Mutations in a minibinder designed against RutB

The target was the peroxyureidoacrylate/ureidoacrylate amidohydrolase RutB from Pseudomonadota.

Target sequence: MISKKEIESIPLKGNVDFRERSIAHKNSALLIVDVQKGEYNQEFIKDNPNEKYLFDRIRDNVIPNGIRLINACRKKKIEVIYTVVESLTLDGRDRGLDYKISGIFAAKGSWQAEVVDELKPLENEIVIPKTSSSLFNSTNFEYVLRNLSIDFLMIMGIVTDQCVETAVRDGCDKGFLVTLIEDACATHSQQRHDESLKGVRGYCRIRNTDELIKEIDN

Starting binder sequence: GRKIVKLVKKLHKLFRERDFKKVEEVAKEANESDEIIILLGGKSSVIQLHFDGKIYVIVLREKEARVWEFDKDGNYVKYRYLKYENGELKLIQ

Backbone model:
């Protein structure tokens, strides 16, 4: 755990190397953002070609890299935490305004709100429902992380430049050391993905799955 | 690939019959390492095993199966989708 003394000893000119430190297993969590059945539906792709790009990236990058990351984390007793878009009510009246405007809705208890089977949470793993892109502002996530003594947050999921990016920026600003896992995130185009990564440099470490697994296994 | 598709068809048939004990037995018999992960469930079951010199993650559902192939070093290789239609599980991609 990063001590108050360590933080207070950072010089006034700064110490950017502090951000680049390796994770500590018992003070780290892997966060899997919104990789859920409603976003990964084979039958809807035929009629929605713009959704095919994201579907293919989830299939070919997010899921296989997620499998590897989750296995590595579980083996080392690193906390694995999921978020899902899921309303607290059956009619979705608790959704944030932008989710209502955008038509983003996965009803309480629906199959659309379930994490994809390939990344299925264990019974004792944490799943946090949310009804906005801003995980830290709309849920008790920070409270949960503090109770678990988490200082290091490794983030993967969908979509790179919305829910994921919001979690990166807010996590950084709330005093977590964030790692964004670039090849385990996806959005609706490669350009949006690349621009998001570019925009969050300086808020987090950016690693690929292979690099991070080597760090986890150490 | 024909060996993994054959195994998946056998597992899927047992899954549809709700014979989860045999799903587990067949997966364990097929597994070629000290490690296997089996998460049984009525809506879906997930099996991660070593088979035919590779690592597979198999998702079984009533009307479909999904298969993720990794090489022996853990690198992702290939995805397969199988769909259950007319009493038969068929490889689609």
């Amino acid at each position: 755990m990063i001590s108050k003394k360590e933080i207070e000893s950072i010089p006034l000119k700064g110490n950017v190397d502090f951000r680049e430190r390796s994770i500590a297993h018992k003070n780290s969590a892997l966060l899997i953002v919104d990789v859920q059945k409603g976003e990964y539906n084979q039958e809807f792709i035929k009629d929605n070609p713009n959704e095919k790009y994201l579907f293919d990236r989830i299939r070919d990058n997010v899921i296989p890299n997620g499998i590897r990351l989750i296995n590595a984390c579980r083996k080392k007793k690193i906390e694995v935490i999921y978020t899902v878009v899921e309303s607290l009510t059956l009619d979705g009246r608790d959704r944030g305004l932008d989710y209502k405007i955008s038509g983003i809705f996965a009803a309480k208890g629906s199959w659309q709100a379930e994490v994809v089977d390939e990344l299925k949470p264990l019974e004792n793993e944490i799943v946090i429902p949310k009804t906005s892109s801003s995980l830290f502002n709309s849920t008790n996530f920070e409270y949960v992380l503090r109770n678990l003594s988490i200082d290091f947050l490794m983030i993967m999921g969908i979509v790179t430049d919305q829910c994921v990016e919001t979690a990166v920026r807010d996590g950084c600003d709330k005093g977590f050391l964030v790692t964004l896992i670039e090849d385990a995130c996806a959005t609706h185009s490669q350009q949006r993905h690349d621009e998001s990564l570019k925009g969050v440099r300086g808020y987090c470490r950016i690693r690929n799955t292979d690099e991070l697994i080597k760090e986890i296994d150490n | 690939g024909r060996k993994i598709v054959k195994l998946v068809k056998k597992l899927h048939k047992l899954f549809r019959e709700r014979d989860f004990k045999k799903v587990e037995e067949v997966a364990k018999e097929a597994n070629e390492s000290d490690e296997i992960i089996i998460l049984l469930g009525g809506k879906s079951s997930v099996i991660q095993l070593h088979f035919d010199g590779k690592i597979y993650v198999i998702v079984l559902r009533e009307k479909e199966a999904r298969v993720w192939e990794f090489d022996k070093d853990g690198n992702y290789v290939k995805y397969r989708y199988l769909k259950y239609e007319n009493g038969e599980l068929k490889l689609i991609q």

All structures and binding effects described here were computed, and none was measured in the laboratory.

The first mutant carried G74E, at a binder loop glycine whose backbone hydrogen-bonded to target R68. With this mutation, the predicted complex was tighter, and the mutant became the running best. The backbone bond persisted, and binder L39 gained contact with target K120. A carboxylate may suit the positive charge around target R68, although no salt bridge appeared at this stage.

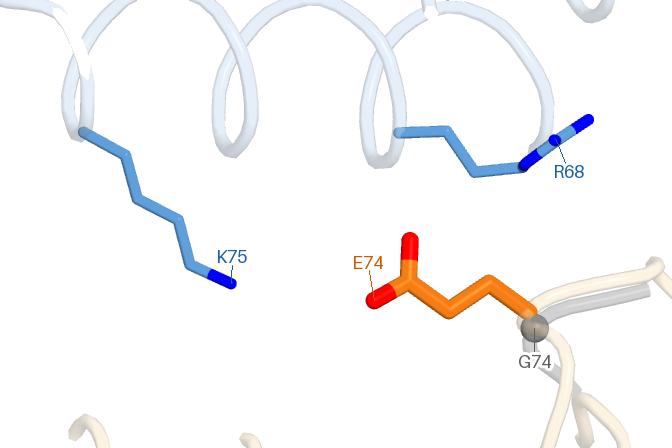
G74E near target R68 and K75, with the old side chain in gray, the new one in orange and target residues in blue. Dashes in these pictures mark polar contacts in a single prediction; the text follows the consensus of the predictions, so the two can differ.

Y79E replaced a strand tyrosine that lay against target R59. Taken on its own, it appeared to disfavor predicted binding strongly and was dropped. The glutamate only grazed R59. Binder W68 now rested against that arginine but lost its hydrogen bond to the backbone there, while binder R66 and Y76 lost their bonds to target E118 and D60. The ring's broad surface probably mattered more than an opposite charge.

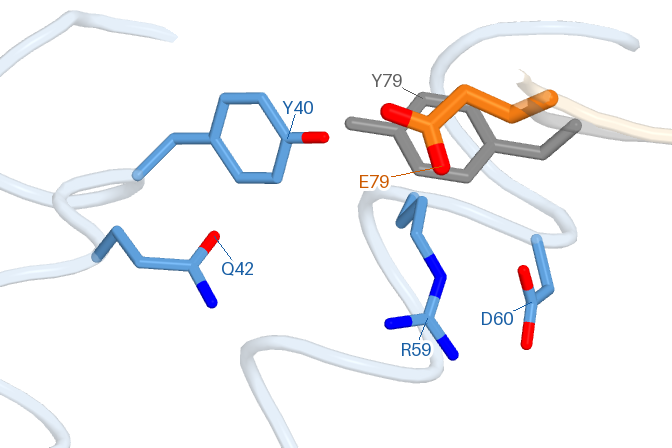
Y79E with target Y40, Q42, R59 and D60.

V46L+V57M+K83R altered strand residues that met target D117, I67 and E43, respectively, the last through a salt bridge. Per the model, the set probably impaired recognition severely, and it was discarded. The binder could not be placed reliably. Larger side chains may have crowded the interface, but no single mutation could be blamed.

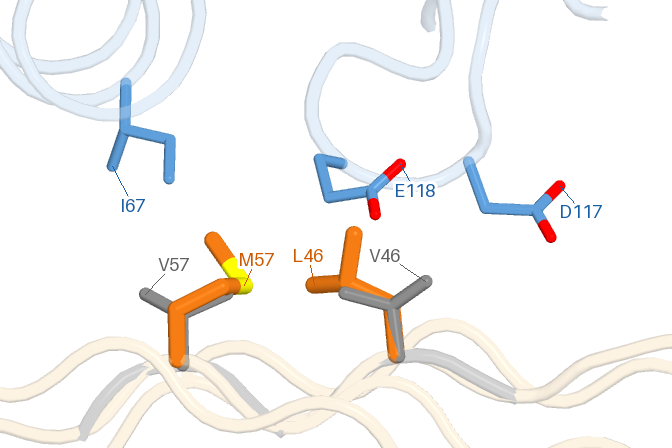
V46L and V57M with target I67, D117 and E118.

L39F changed the strand leucine touching target K120. When it was introduced, the modelled complex was weaker, so leucine stayed. Phenylalanine reached both target K120 and L122, while binder Y76 lost its hydrogen bond to target D60. A rigid ring may fit this patch poorly despite the added contact.

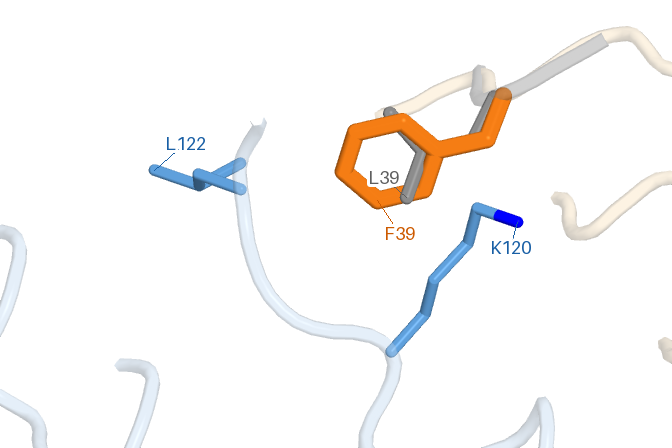
L39F with target K120 and L122.

In I37V+R66Q+K83M, the original isoleucine brushed target N71, and the arginine and lysine formed salt bridges with target E118 and E43. Together, the mutations appeared to disfavor predicted binding and were not kept. Binder V37 and M83 made no lasting contact, and Q66 only skimmed target Y40 and E118. Loss of the charge pairs was a plausible cause.

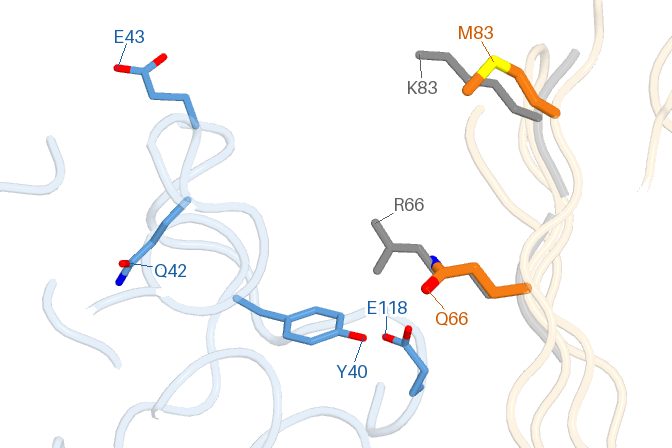
R66Q and K83M with target Y40, Q42, E43 and E118.

Q48N+E74A shortened a strand glutamine hydrogen-bonded to target N71 and the loop glutamate whose backbone bound target R68. The model indicated that recognition was probably much impaired, and the pair was rejected. No dependable binding arrangement emerged. Asparagine may have fallen short of N71, but its effect was inseparable from removal of the carboxylate.

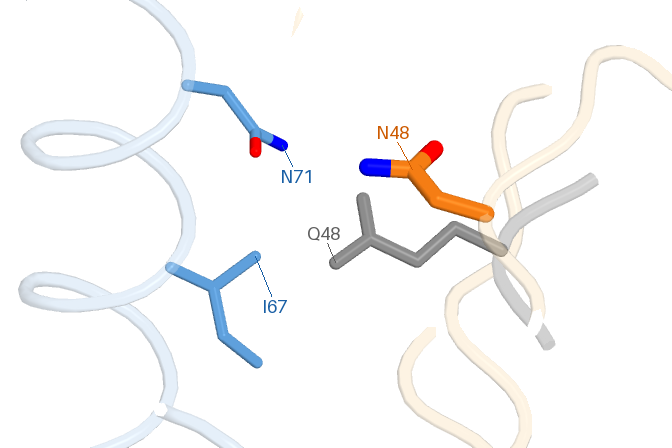
Q48N with target I67 and N71.

L39R+V57I+V59I changed strand residues that rested against target K120, I67 and the D117/E118 pair, respectively. With these mutations, the predicted complex was far weaker, and the running best stood. The binder's position became uncertain. Positive charge beside target K120, or extra bulk at the former valines, could have been responsible.

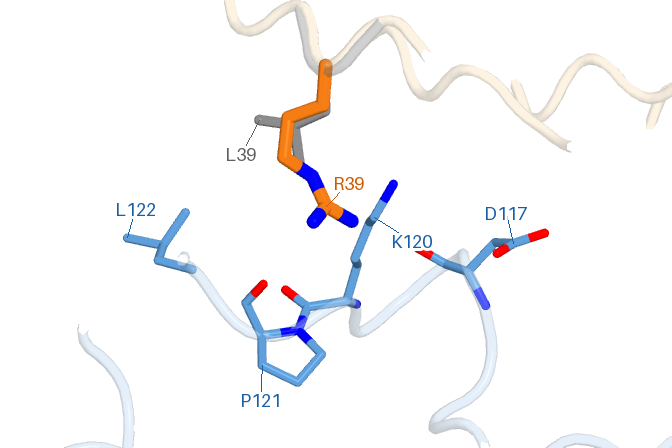
L39R, laid onto the earlier design's pose, with target D117, K120, P121 and L122.

E62P+W68Y+K72E combined two loop positions lacking steady target contact with a strand tryptophan that covered target I63, P64 and E118 and hydrogen-bonded to the target R59 backbone. The combination appeared to favor predicted binding and became the running best. Tyrosine kept the packing and hydrogen-bonded instead to target Y40 and E118, though binder Y76 lost its bond to target D60. The new hydroxyl offered a likely explanation, but the loop mutations, still away from the target, may also have contributed.

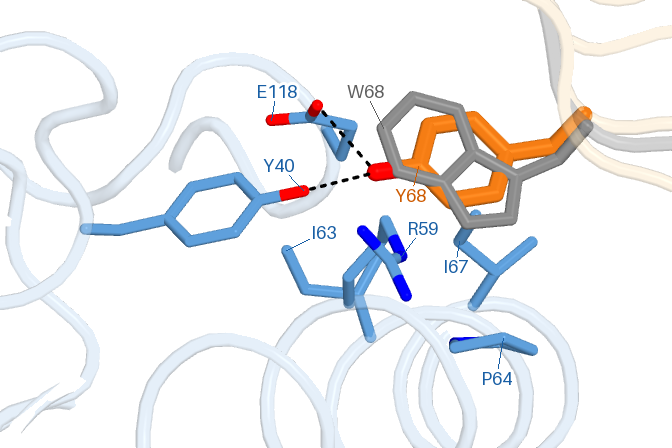
W68Y with target Y40, R59, I63, P64, I67 and E118.

Q48K+V57A+E74Q altered the binder's partners for target N71, I67 and R68, respectively. Per the model, it probably impaired recognition greatly, and it was set aside. Binder K48 lay against target I67 with no bond to N71, A57 scarcely reached I67, and Q74 retained the backbone bond. The missing N71 bond or a more positive charge near target R68 may have been costly.

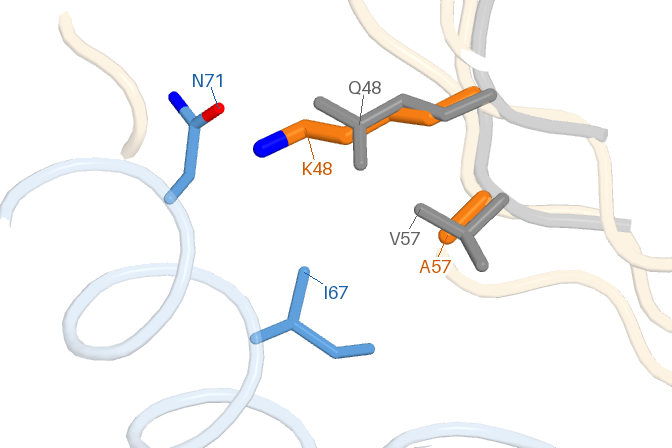
Q48K and V57A with target I67 and N71.

V59R replaced the strand valine seated against target D117 and E118. When it was introduced, the computed complex was much weaker, and valine was retained. The arginine formed salt bridges with both acids, yet the hydrogen bond to target Y40 passed from binder Y68 to R66. Accommodating a long, charged side chain here probably cost more than the salt bridges returned.

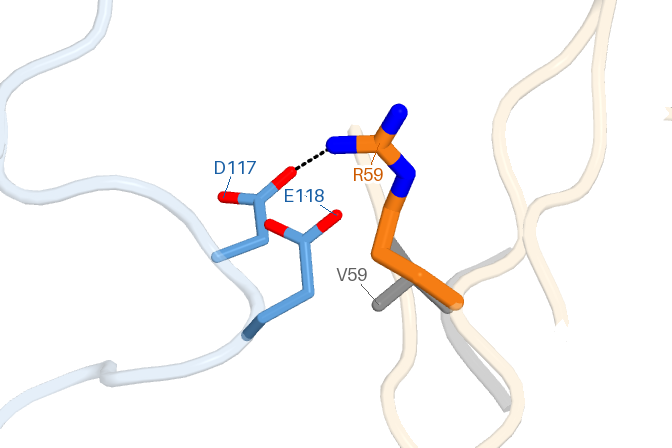
V59R with target D117 and E118.

K43P+Y76S changed a loop lysine that glanced off target E114 and a loop tyrosine lying over target D60 and P64. As a pair, they appeared to disfavor predicted binding strongly and were dropped. Neither replacement held a contact, and binder E74 lost its backbone bond to target R68. New contacts from binder N75 to target D210 and binder V77 to target P64 suggested that the loop had shifted without its ring.

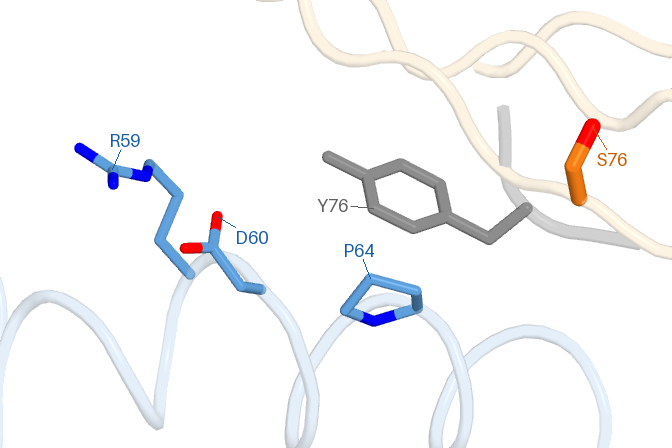
Y76S with target R59, D60 and P64.

In V57S+F70D+K83L, the original strand valine met target I67, the phenylalanine spanned target P64, I67 and R68, and the lysine was marginally near target E43. According to the model, recognition was probably badly impaired, and the mutant was discarded. It had no trustworthy placement on the target. Polar groups facing the nonpolar P64/I67 surface were a likely, though unisolated, cause.

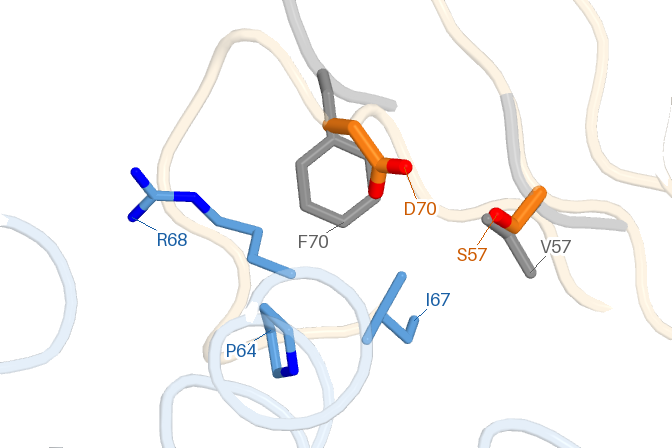
F70D and V57S, laid onto the earlier design's pose, with target P64, I67 and R68.

S44D+Y68F+Y76M changed a loop serine hydrogen-bonded to target D117, the tyrosine bonded to target Y40 and E118, and the tyrosine over target D60 and P64. With this set, the predicted complex was far weaker, so none was kept. The binding geometry was left unresolved. Repulsion from target D117, the missing hydroxyl at binder position 68 and the lost ring at 76 could each have contributed.

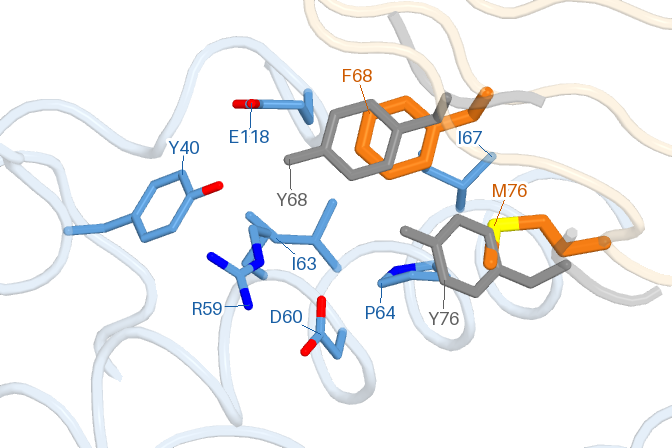
Y68F and Y76M with target Y40, R59, D60, I63, P64, I67 and E118.

I37T+R61L altered the isoleucine at the fringe of target N71 and a strand arginine that paired with target D117 but lay close to target K37. The pair appeared to be about binding-neutral in the prediction, leaving the running best unchanged. Binder T37 had no steady contact and L61 hardly met D117, while binder K43 gained a salt bridge to target E114. That gain and relief of repulsion from target K37 may have offset the lost bridge.

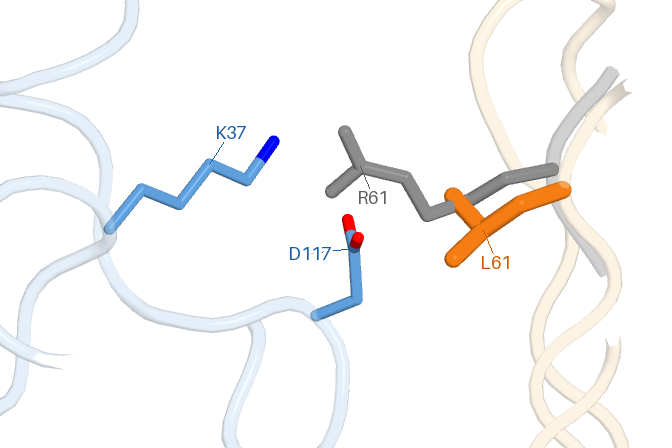
R61L with target K37 and D117.

E17K+S45T changed a helix residue and a strand residue, neither in steady contact with the target. Per the model, the pair probably enhanced recognition, and it became the running best. Both positions remained out of contact, but binder K43 bridged to target E114, and binder S44 settled against target D117 and bonded through its backbone to target K120. The effect was presumably indirect, perhaps from threonine steadying the adjacent loop.

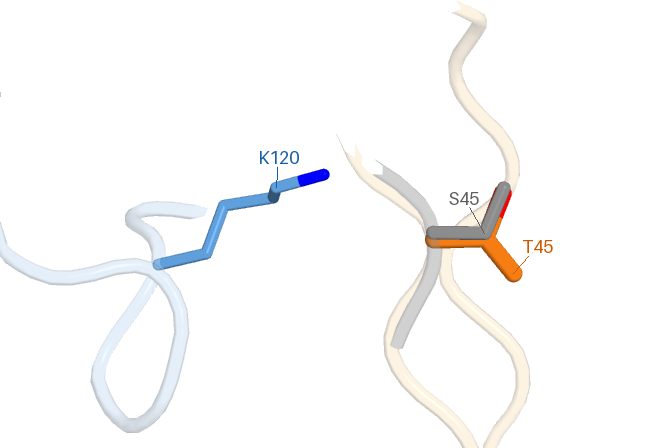
S45T with target K120.

R61Q+F70Q replaced the arginine paired with target D117 and the ring over target P64, I67 and R68. When both were introduced, the modelled complex was much weaker, and they were rejected. Binder Q61 hydrogen-bonded to D117, but Q70 made only slight contact with R68. Binder Y76 no longer rested on target D60, and binder K83 lost a salt bridge to target E43. Because the arginine had been expendable in I37T+R61L, loss of the ring was the likelier cause.

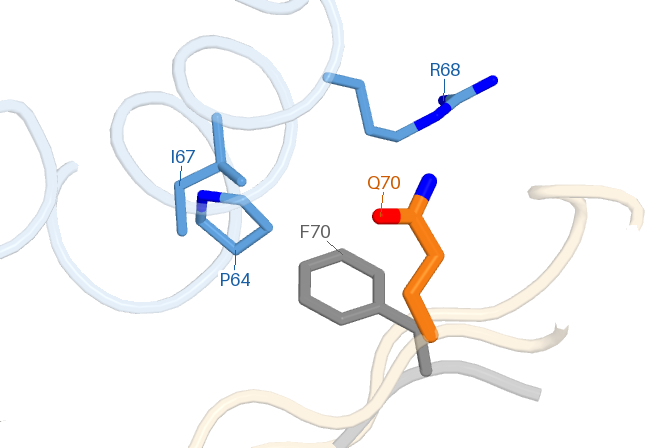
F70Q with target P64, I67 and R68.

L39M+V57A+E64G changed the leucine then touching target K120 and L122, the valine against target I67, and a strand glutamate without steady contact. Together, they appeared to favor predicted binding and were carried forward. Methionine kept both contacts, alanine only grazed I67, and glycine made none. Flexible methionine may fit better, but the contacts did not explain the gain. The result also suggested that V57A was not the main liability in Q48K+V57A+E74Q.

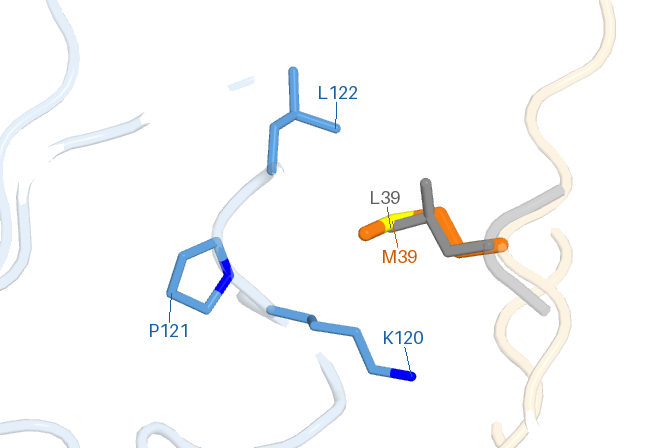
L39M with target K120, P121 and L122.

This mutant was the overall best, with a confidently modelled interface and far better predicted binding than the starting design. It carried E17K+L39M+S45T+V57A+E62P+E64G+W68Y+K72E+G74E.

Final binder sequence: GRKIVKLVKKLHKLFRKRDFKKVEEVAKEANESDEIIIMLGGKSTVIQLHFDGKIYAIVLRPKGARVYEFDEDENYVKYRYLKYENGELKLIQ

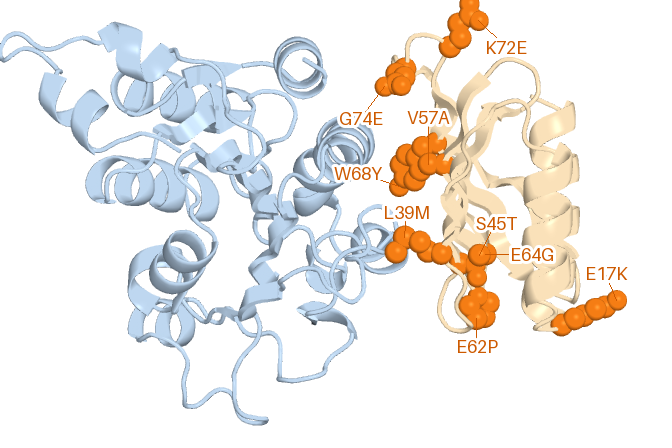
The final complex, with the target in pale blue, the binder in pale orange and side chains that differ from the start as orange spheres.

Overall, the predictions favored aromatic rings along the target helix spanning R59 to R68: binder Y79 against target R59, Y76 over D60 and P64, F70 over P64 and R68, and Y68 against I63, with hydrogen bonds to target Y40 and E118. Further along, they favored binder Q48 bonding to target N71 and binder E74, which in the final complex formed a salt bridge with target R68.

At the target loop from E114 to L122, the predictions favored a compact valine at binder position 59, serine at 44 and a flexible nonpolar side chain at 39. Binder K43, R66 and K83 supplied positive partners for target E114, E118 and E43, whereas binder R61 and V57 appeared replaceable. The predictions argued against exchanging the interface rings for small or polar residues, or placing phenylalanine at binder position 39 or arginine at 59, even where this added contacts. Preferences seen only in combined mutations remained less certain.